Side-chain edits in an antibody Fv against an ASCH domain-containing protein

The target is an ASCH domain-containing protein from Nostocales, with the sequence: MKALSVRQPWAWAIIYALKDIENRGWPIHYRGDILIHAAKTCTKKEYQVAREFCQGMGIVIPDLISLRRGQVIGIVTIVDCKFSQVASGWGLPGQYHWKLENPREITPIPYIGRLGIFEVPDDLVMEVAA

The starting antibody Fv, numbered sequentially along each chain, is: VH: QVQLQESGPGLVKPSETLSLTCTVSGFSISDYNLHWVRQAPGKGLEWLGVIDTSGLTLYNTPFTSRLTISVDTSKNQFSLKLSSVTAADTAVYYCARDDNYILVHWGQGTLVTVSS VL: EIVLTQSPDFQSVTPKEKVTITCRASQSMDMSVHWYQQKPDQSPKLLIKHASSLQSGIPSRFSGSGSGTDFTLTINSLEAEDAATYYCQQNVNMRYTFGQGTKLEIK

Computed backbone of the complex, before any changes:
């Protein structure tokens, strides 16, 4: 199953806070389900920037130490991809906005992330019942 | 002011390991993706690989078995090691920082010659 | 995997002329083609990002266009300082590929 490594707290926001745009400097043509891998590294500076961004949207994020890292944490569906020069909700200007829908939890999987899109064995993936 | 500067031996013998260091100033290497690119004399640019802010690497396919990119955050440096070099590895080597996946900031480059 | 093919390889040009350089990708890049200028004995310099966005500090005589597989760099009124080698580059899926380069010389 395809997976994407996302830095915290943005990975948390995708699965738990309805973050529906992932910002990337390159396009994706794939449409369908993708695993969200929470990257191992999250700097304090990066966390504070994200905290302020989320606060401006009325969203309270977990403390840095409570965020899952180095793990696959959920599934989301990629439904569109557009380059945008303008900001839009979670979308930043001058980037590809990967439109995301249907976020859902899985039983967390400790996993080493890779750059770009990578593969995780399907038999490791167990969705959490709604 | 963002600056990158390559350093290392200008001459390397065949079959040995080419080793270069990029020293940076004006930013912390832990905050950016960092790249190596080379250019053989009279030839085009060839991307070698990248190391991200978490220490994950991705190498261009021909170099997967020979290339190592690593960081030393305490010295604000990152490095290149290319093993088992031949004359085909003679090139100018550039380090670069990406800004949102675009190679905006480049070092001045350093020529490495592989010769007996 | 992804191959970028530039045309022409070399062009001798006269100042004030309009110059067009093309880049063809072996598969669709959407807008993920970027253009660099490299003068002799210098490092590459970013000119255009995302096919058409002019980088800060680059003269407005430079422009880029295209999407998908066909991309163009245009120098609308060539200046002597524009004698250089020009590269297109793609970065899809974190893999960076350069075109072979186009060398412009002054007649």
């Amino acid at each position: 199953m395809k997976a994407l490594s996302v830095r915290q707290p943005w990975a948390w926001a995708i699965i738990y806070a309805l973050k529906d745009i992932e910002n990337r400097g390159w396009p994706i043509h794939y449409r369908g389900d993708i695993l969200i891998h929470a990257a191992k590294t999250c700097t304090k500076k990066e966390y504070q920037v994200a905290r302020e961004f989320c606060q401006g949207m009325g969203i309270v994020i977990p403390d840095l130490i409570s965020l899952r890292r180095g793990q696959v944490i959920g599934i989301v569906t990629i439904v569109d991809c557009k380059f945008s020069q303008v900001a839009s909700g979670w979308g930043l200007p001058g980037q590809y906005h990967w439109k995301l829908e249907n976020p859902r939890e899985i039983t967390p999987i400790p996993y080493i992330g890779r750059l770009g899109i990578f593969e995780v064995p399907d038999d490791l993936v167990m969705e959490v019942a709604a | 002011q963002v600056q990158l500067q390559e350093s290392g031996p200008g001459l390397v013998k065949p079959s040995e390991t080419l080793s270069l260091t990029c020293t940076v100033s004006g930013f912390s290497i832990s905050d950016y993706n960092l790249h190596w690119v080379r250019q053989a004399p009279g030839k085009g640019l060839e991307w070698l690989g990248v190391i991200d802010t978490s220490g994950l690497t991705l190498y261009n396919t021909p170099f997967t078995s020979r290339l190592t990119i690593s960081v030393d955050t305490s010295k604000n440096q990152f490095s290149l090691k290319l093993s088992s070099v031949t004359a085909a590895d003679t090139a100018v080597y550039y380090c670069a920082r990406d800004d949102n996946y675009i190679l905006v900031h480049w070092g001045q480059g350093t020529l490495v010659t592989v010769s007996s | 995997e992804i191959v970028l093919t530039q045309s022409p390889d070399f062009q001798s040009v006269t100042p004030k002329e309009k110059v067009t350089i093309t880049c063809r990708a072996s598969q669709s890049m959407d807008m993920s083609v970027h253009w660099y200028q490299q003068k002799p004995d210098q490092s590459p310099k970013l000119l255009i990002k995302h096919a058409s966005s002019l980088q800060s500090g680059i003269p407005s005589r430079f422009s880029g266009s295209g999407s998908g597989t066909d991309f163009t760099l245009t120098i609308n009124s060539l200046e002597a300082e524009d004698a250089a080698t020009y590269y297109c580059q793609q970065n899809v899926n974190m893999r960076y590929t350069f075109g072979q380069g186009t060398k412009l010389e002054i007649k």

All structures here are computed, and every effect on binding is a prediction drawn from them rather than a measurement.

The first variant makes the heavy-chain edit L58P in the starting design, which serves as the template until a variant improves on it. As long as L58P is included, the binder is predicted to fall far short of the template. Heavy-chain Leu58, in CDR-H2, rests against target Leu115, whereas the proline variant cannot be placed on the target with confidence. Proline has a shorter reach and no backbone amide hydrogen, so it may both remove a hydrophobic contact and distort the loop. Leucine stays.

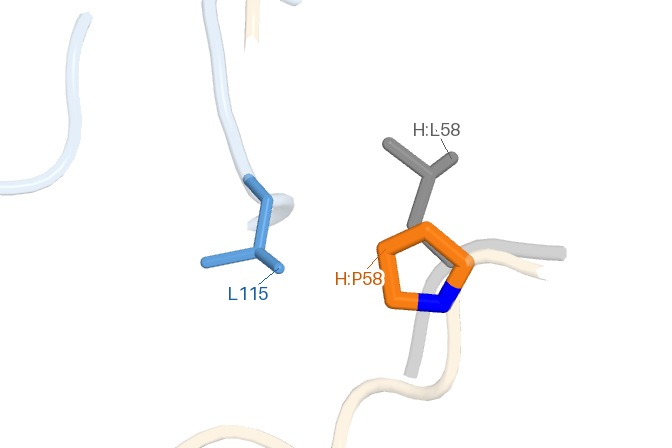
Heavy-chain L58P beside target Leu115, with the old side chain in gray, the new one in orange and the target in blue. Each close-up shows one of several predicted models, with close polar atoms joined by dashes; the text follows the consensus of the predictions, so the two can differ.

The variant combining heavy-chain D52L/S54T with light-chain V92L is set against the template, and its predicted binding is far inferior. In the template, heavy-chain Asp52 and Ser54 meet target Leu115 and Thr41, respectively, and light-chain Val92 meets target Pro27. The variant has no reliable bound arrangement, so its contacts cannot show which edit does the harm. None is kept.

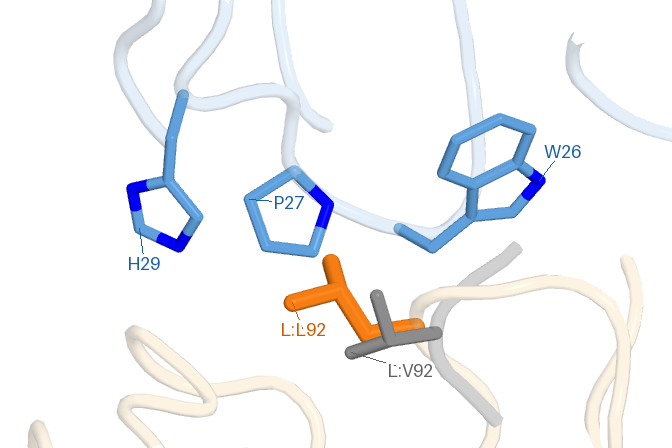
Light-chain V92L near target Trp26, Pro27 and His29, with the variant laid onto the template's pose.

Bearing heavy-chain T53W and light-chain S28N, the binder is expected to bind more strongly. Heavy-chain Thr53 hydrogen-bonds to target Arg7, while the broad tryptophan ring lies against target Arg7, Thr41 and Thr43. In CDR-L1, Asn28 settles against target His29, which serine only grazed, and light-chain Asp30 gains a hydrogen bond to the same histidine. These gains seem to outweigh lost packing on target Phe83, Arg114 and Leu115, although neither edit can be credited alone. Both enter the template.

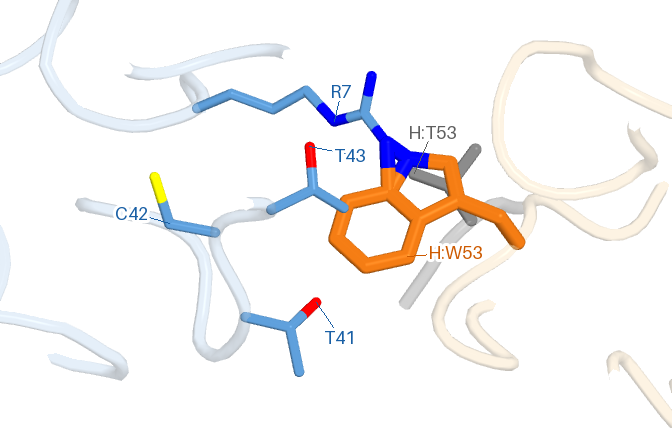
Heavy-chain T53W with target Arg7, Thr41, Cys42 and Thr43.

With light-chain M29Y included, the binder is predicted to track the template closely. Light-chain Met29 scarcely reaches target Pro27 and Tyr96, whereas tyrosine packs against target His29 and hydrogen-bonds to it. The binder also shifts, gaining CDR-L3 contacts with target Trp26, Pro27 and His29 but losing packing by light-chain Asn28 and Asp30 and heavy-chain Tyr101. The exchange appears to be even, and methionine remains.

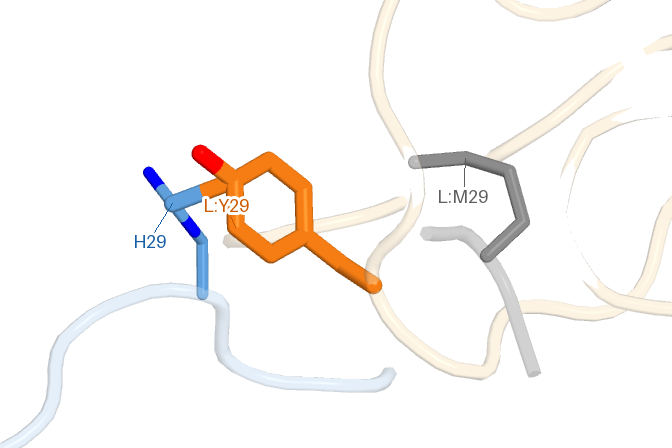
Light-chain M29Y beside target His29, with the template laid onto the variant's pose.

When the light-chain N28S/D30E/N93D variant is compared with the template, its computed binding is inferior. Light-chain Ser28 and Glu30 make only glancing contact, giving up their predecessors' hold on target His29 and Pro27. In CDR-L3, Asn93 lies against target Trp26 and Ile117 and bonds to the latter's backbone, while aspartate bonds to the backbone of target Pro27 and His29 instead. The loosening of either loop could explain the decline, and the template is unchanged.

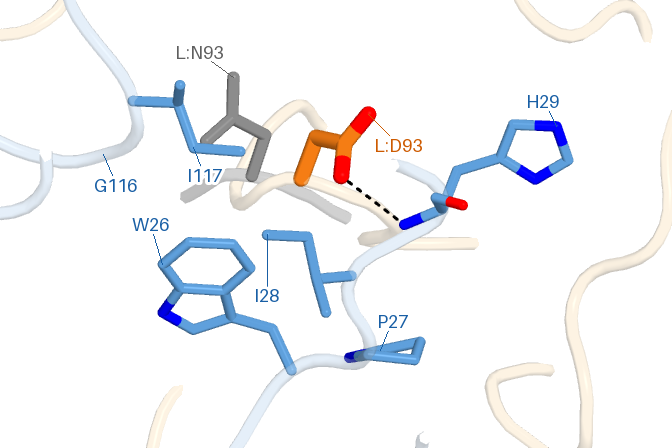
Light-chain N93D among target Trp26, Pro27, His29 and Ile117.

Carrying heavy-chain D52T, the binder is modelled as binding far less strongly. Heavy-chain Asp52 only brushes target Leu115 in this template, and the threonine variant yields no trustworthy pose, so the contacts do not explain the loss. Aspartate may support the shape of CDR-H2 in a way that a branched, neutral residue cannot. It is retained.

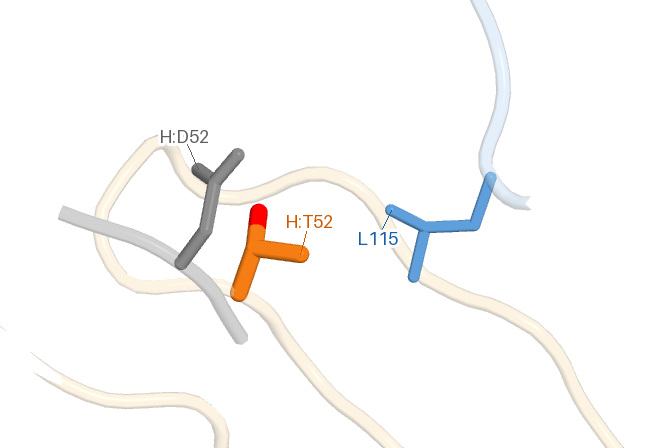
Heavy-chain D52T beside target Leu115.

As long as heavy-chain W53D is present, the binder is predicted to outbind the template. Tryptophan's packing on target Arg7, Thr41 and Thr43 gives way to a salt bridge between aspartate and Arg7, suggesting that complementary charge is worth more here than covered surface. Elsewhere, heavy-chain Asp52 regains target Leu115, and light-chain Asn28 replaces Asp30 as a hydrogen-bond partner of target His29. The edit is carried forward.

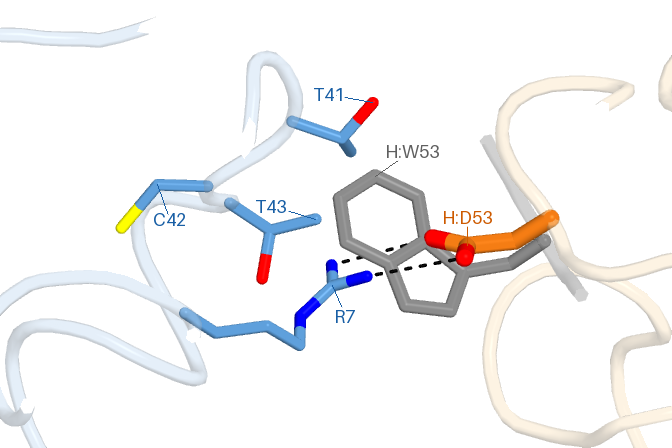
Heavy-chain W53D with target Arg7, Thr41, Cys42 and Thr43.

Set against this new template, the light-chain D30N variant is far inferior in predicted binding. Both aspartate and asparagine lie against target Pro27 and Tyr96, but neighboring light-chain Ser32 trades a hydrogen bond to Tyr96 for simple packing. The edit preserves size while removing a charge, so altered polar interactions may contribute. It is not adopted.

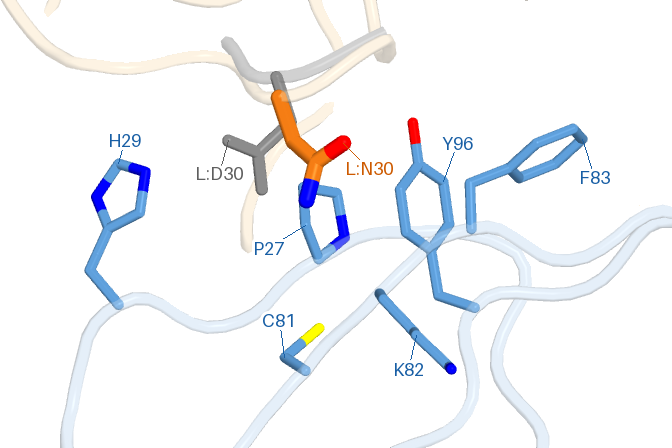
Light-chain D30N among target Pro27, His29, Phe83 and Tyr96.

Bearing light-chain D30S, the binder is expected to bind much more weakly. The smaller serine keeps aspartate's contacts with target Pro27 and Tyr96, and no others change, leaving the result unexplained by the contacts. Aspartate again stays.

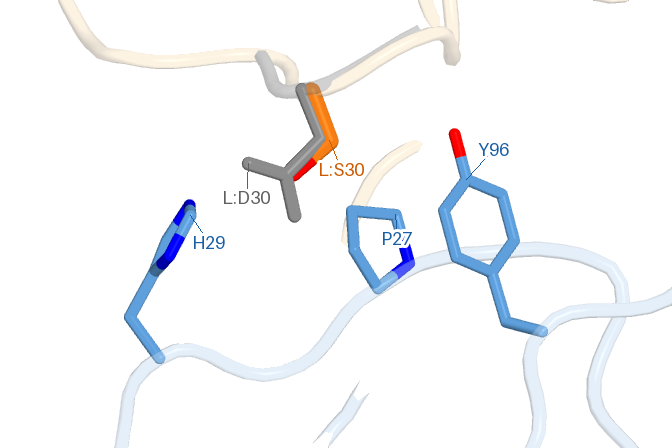
Light-chain D30S with target Pro27, His29 and Tyr96.

With heavy-chain S54E in place, the binder is predicted to surpass the template. Heavy-chain Ser54 hardly reaches target Thr41. Glutamate extends along target Lys40 and Thr41, hydrogen-bonding to the backbone of both and to the threonine side chain. Its extra length probably brings a good hydrogen-bond acceptor within range of this loop. The edit joins the template.

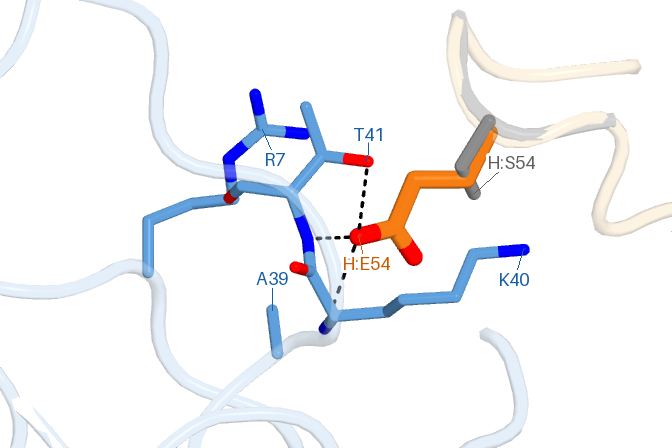
Heavy-chain S54E with target Arg7, Ala39, Lys40 and Thr41.

The light-chain D30L variant is weighed against the template, and its computed binding proves far inferior. Leucine keeps aspartate's contacts with target Pro27 and Tyr96 and adds Cys81. Although further packing appears nearby, light-chain Ser32 loses a hydrogen bond to target Tyr96, and light-chain Asn28 and Asn93 lose their packing on target His29 and Trp26, respectively. Added hydrophobic contact apparently cannot make up for the disturbance, and the edit is dropped.

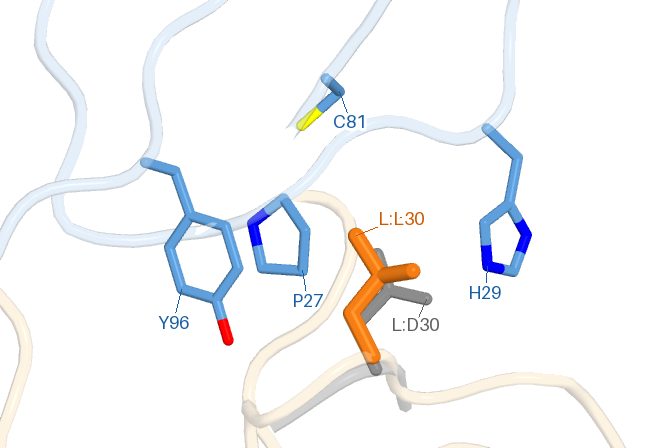
Light-chain D30L among target Pro27, His29, Cys81 and Tyr96.

Carrying heavy-chain N100F, the binder has essentially unchanged predicted affinity. Asn100, in CDR-H3, skims target Gly25, Gly94 and Gln95, while phenylalanine presses against target Arg24, Gly25 and Gln95. A nonpolar ring may gain little by covering such a polar patch. The template keeps asparagine.

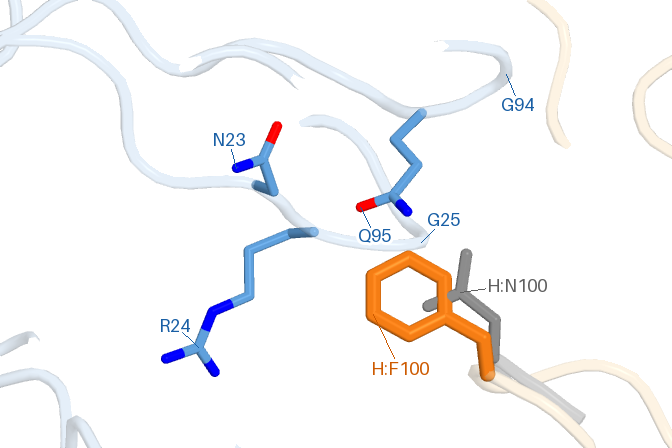
Heavy-chain N100F near target Arg24, Gly25, Gly94 and Gln95.

Provided light-chain M29I/M31L/S53I is included, the binder is expected to outbind the template. Light-chain Ile29 remains peripheral, as methionine was. Light-chain Leu31 preserves the backbone hydrogen bond to target Tyr96 and adds contact with Phe83, while Ile53, in CDR-L2, exchanges serine's hydrogen bond to target Gln85 for packing on Phe83 and Gln85. Light-chain Asp30 also packs against target His29 and renews its bond to it. Better hydrophobic enclosure of target Phe83 is a plausible cause, though no edit is tested alone. All three pass into the template.

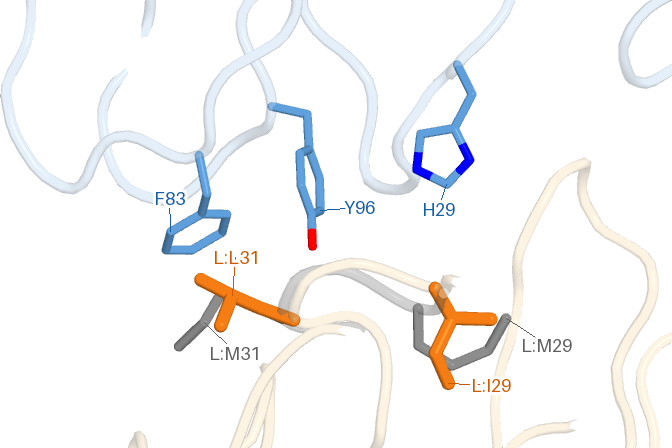
Light-chain M29I/M31L with target His29, Phe83 and Tyr96.

The variant pairing heavy-chain L58M with light-chain D30Y is set against the template, and its predicted binding is about the same. Methionine, like leucine, rests on target Leu115. Tyrosine retains aspartate's packing on target Pro27, His29 and Tyr96 but hydrogen-bonds to target Arg31 instead of His29, while heavy-chain Glu54 loses the salt bridge it makes with target Arg7 in the template. A negative charge at light-chain position 30 thus seems dispensable in this pairing, perhaps because tyrosine reaches a new partner. Neither edit is kept.

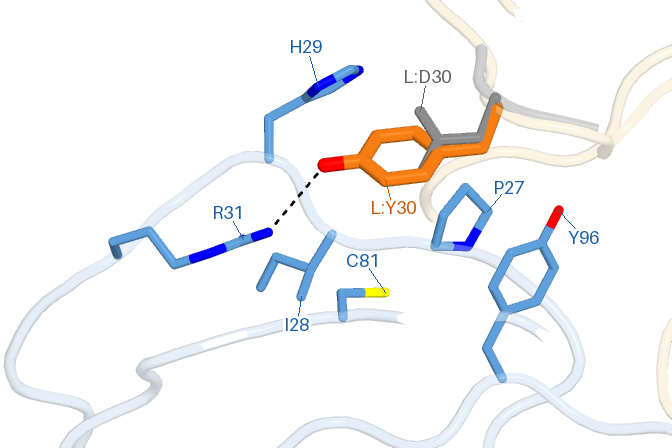
Light-chain D30Y among target Pro27, His29, Arg31 and Tyr96.

The best design overall carries heavy-chain T53D/S54E and light-chain S28N/M29I/M31L/S53I. Its interface is modelled with confidence, and it is predicted to bind far better than the starting design. Its sequence is: VH: QVQLQESGPGLVKPSETLSLTCTVSGFSISDYNLHWVRQAPGKGLEWLGVIDDEGLTLYNTPFTSRLTISVDTSKNQFSLKLSSVTAADTAVYYCARDDNYILVHWGQGTLVTVSS VL: EIVLTQSPDFQSVTPKEKVTITCRASQNIDLSVHWYQQKPDQSPKLLIKHASILQSGIPSRFSGSGSGTDFTLTINSLEAEDAATYYCQQNVNMRYTFGQGTKLEIK

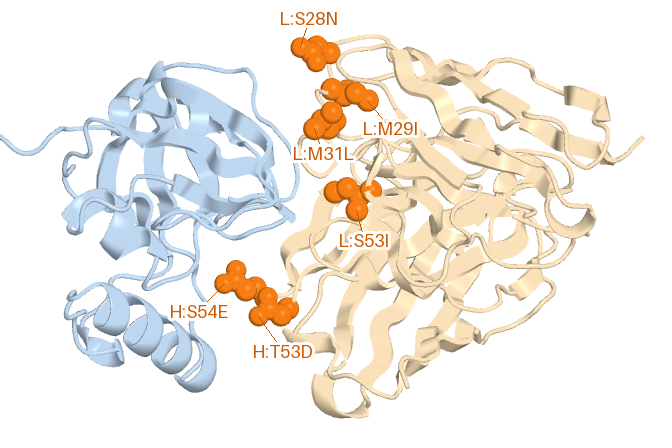
The whole final complex, with the target in pale blue, the binder in pale orange and the side chains that differ from the start as orange spheres.

Against this target, the predictions favor acidic residues at heavy-chain positions 53 and 54: aspartate to pair with target Arg7, and the longer glutamate to reach Lys40 and Thr41 as well. They favor aliphatic side chains at heavy-chain position 58, against target Leu115, and, on the evidence of a combined edit, at light-chain positions 31 and 53, around target Phe83. Light-chain Asn28, Asp30 and Ser32 hold the surface formed by target Pro27, His29 and Tyr96, while heavy-chain Tyr101 and light-chain Asn93 and Met94 flank target Trp26.

The predictions disfavor proline at heavy-chain position 58, threonine in place of heavy-chain Asp52, and asparagine, serine or leucine in place of light-chain Asp30. Aromatic rings at light-chain position 29 and heavy-chain position 100 add contact without a clear predicted benefit, so matching the local chemistry appears to matter more than simply touching more of the target.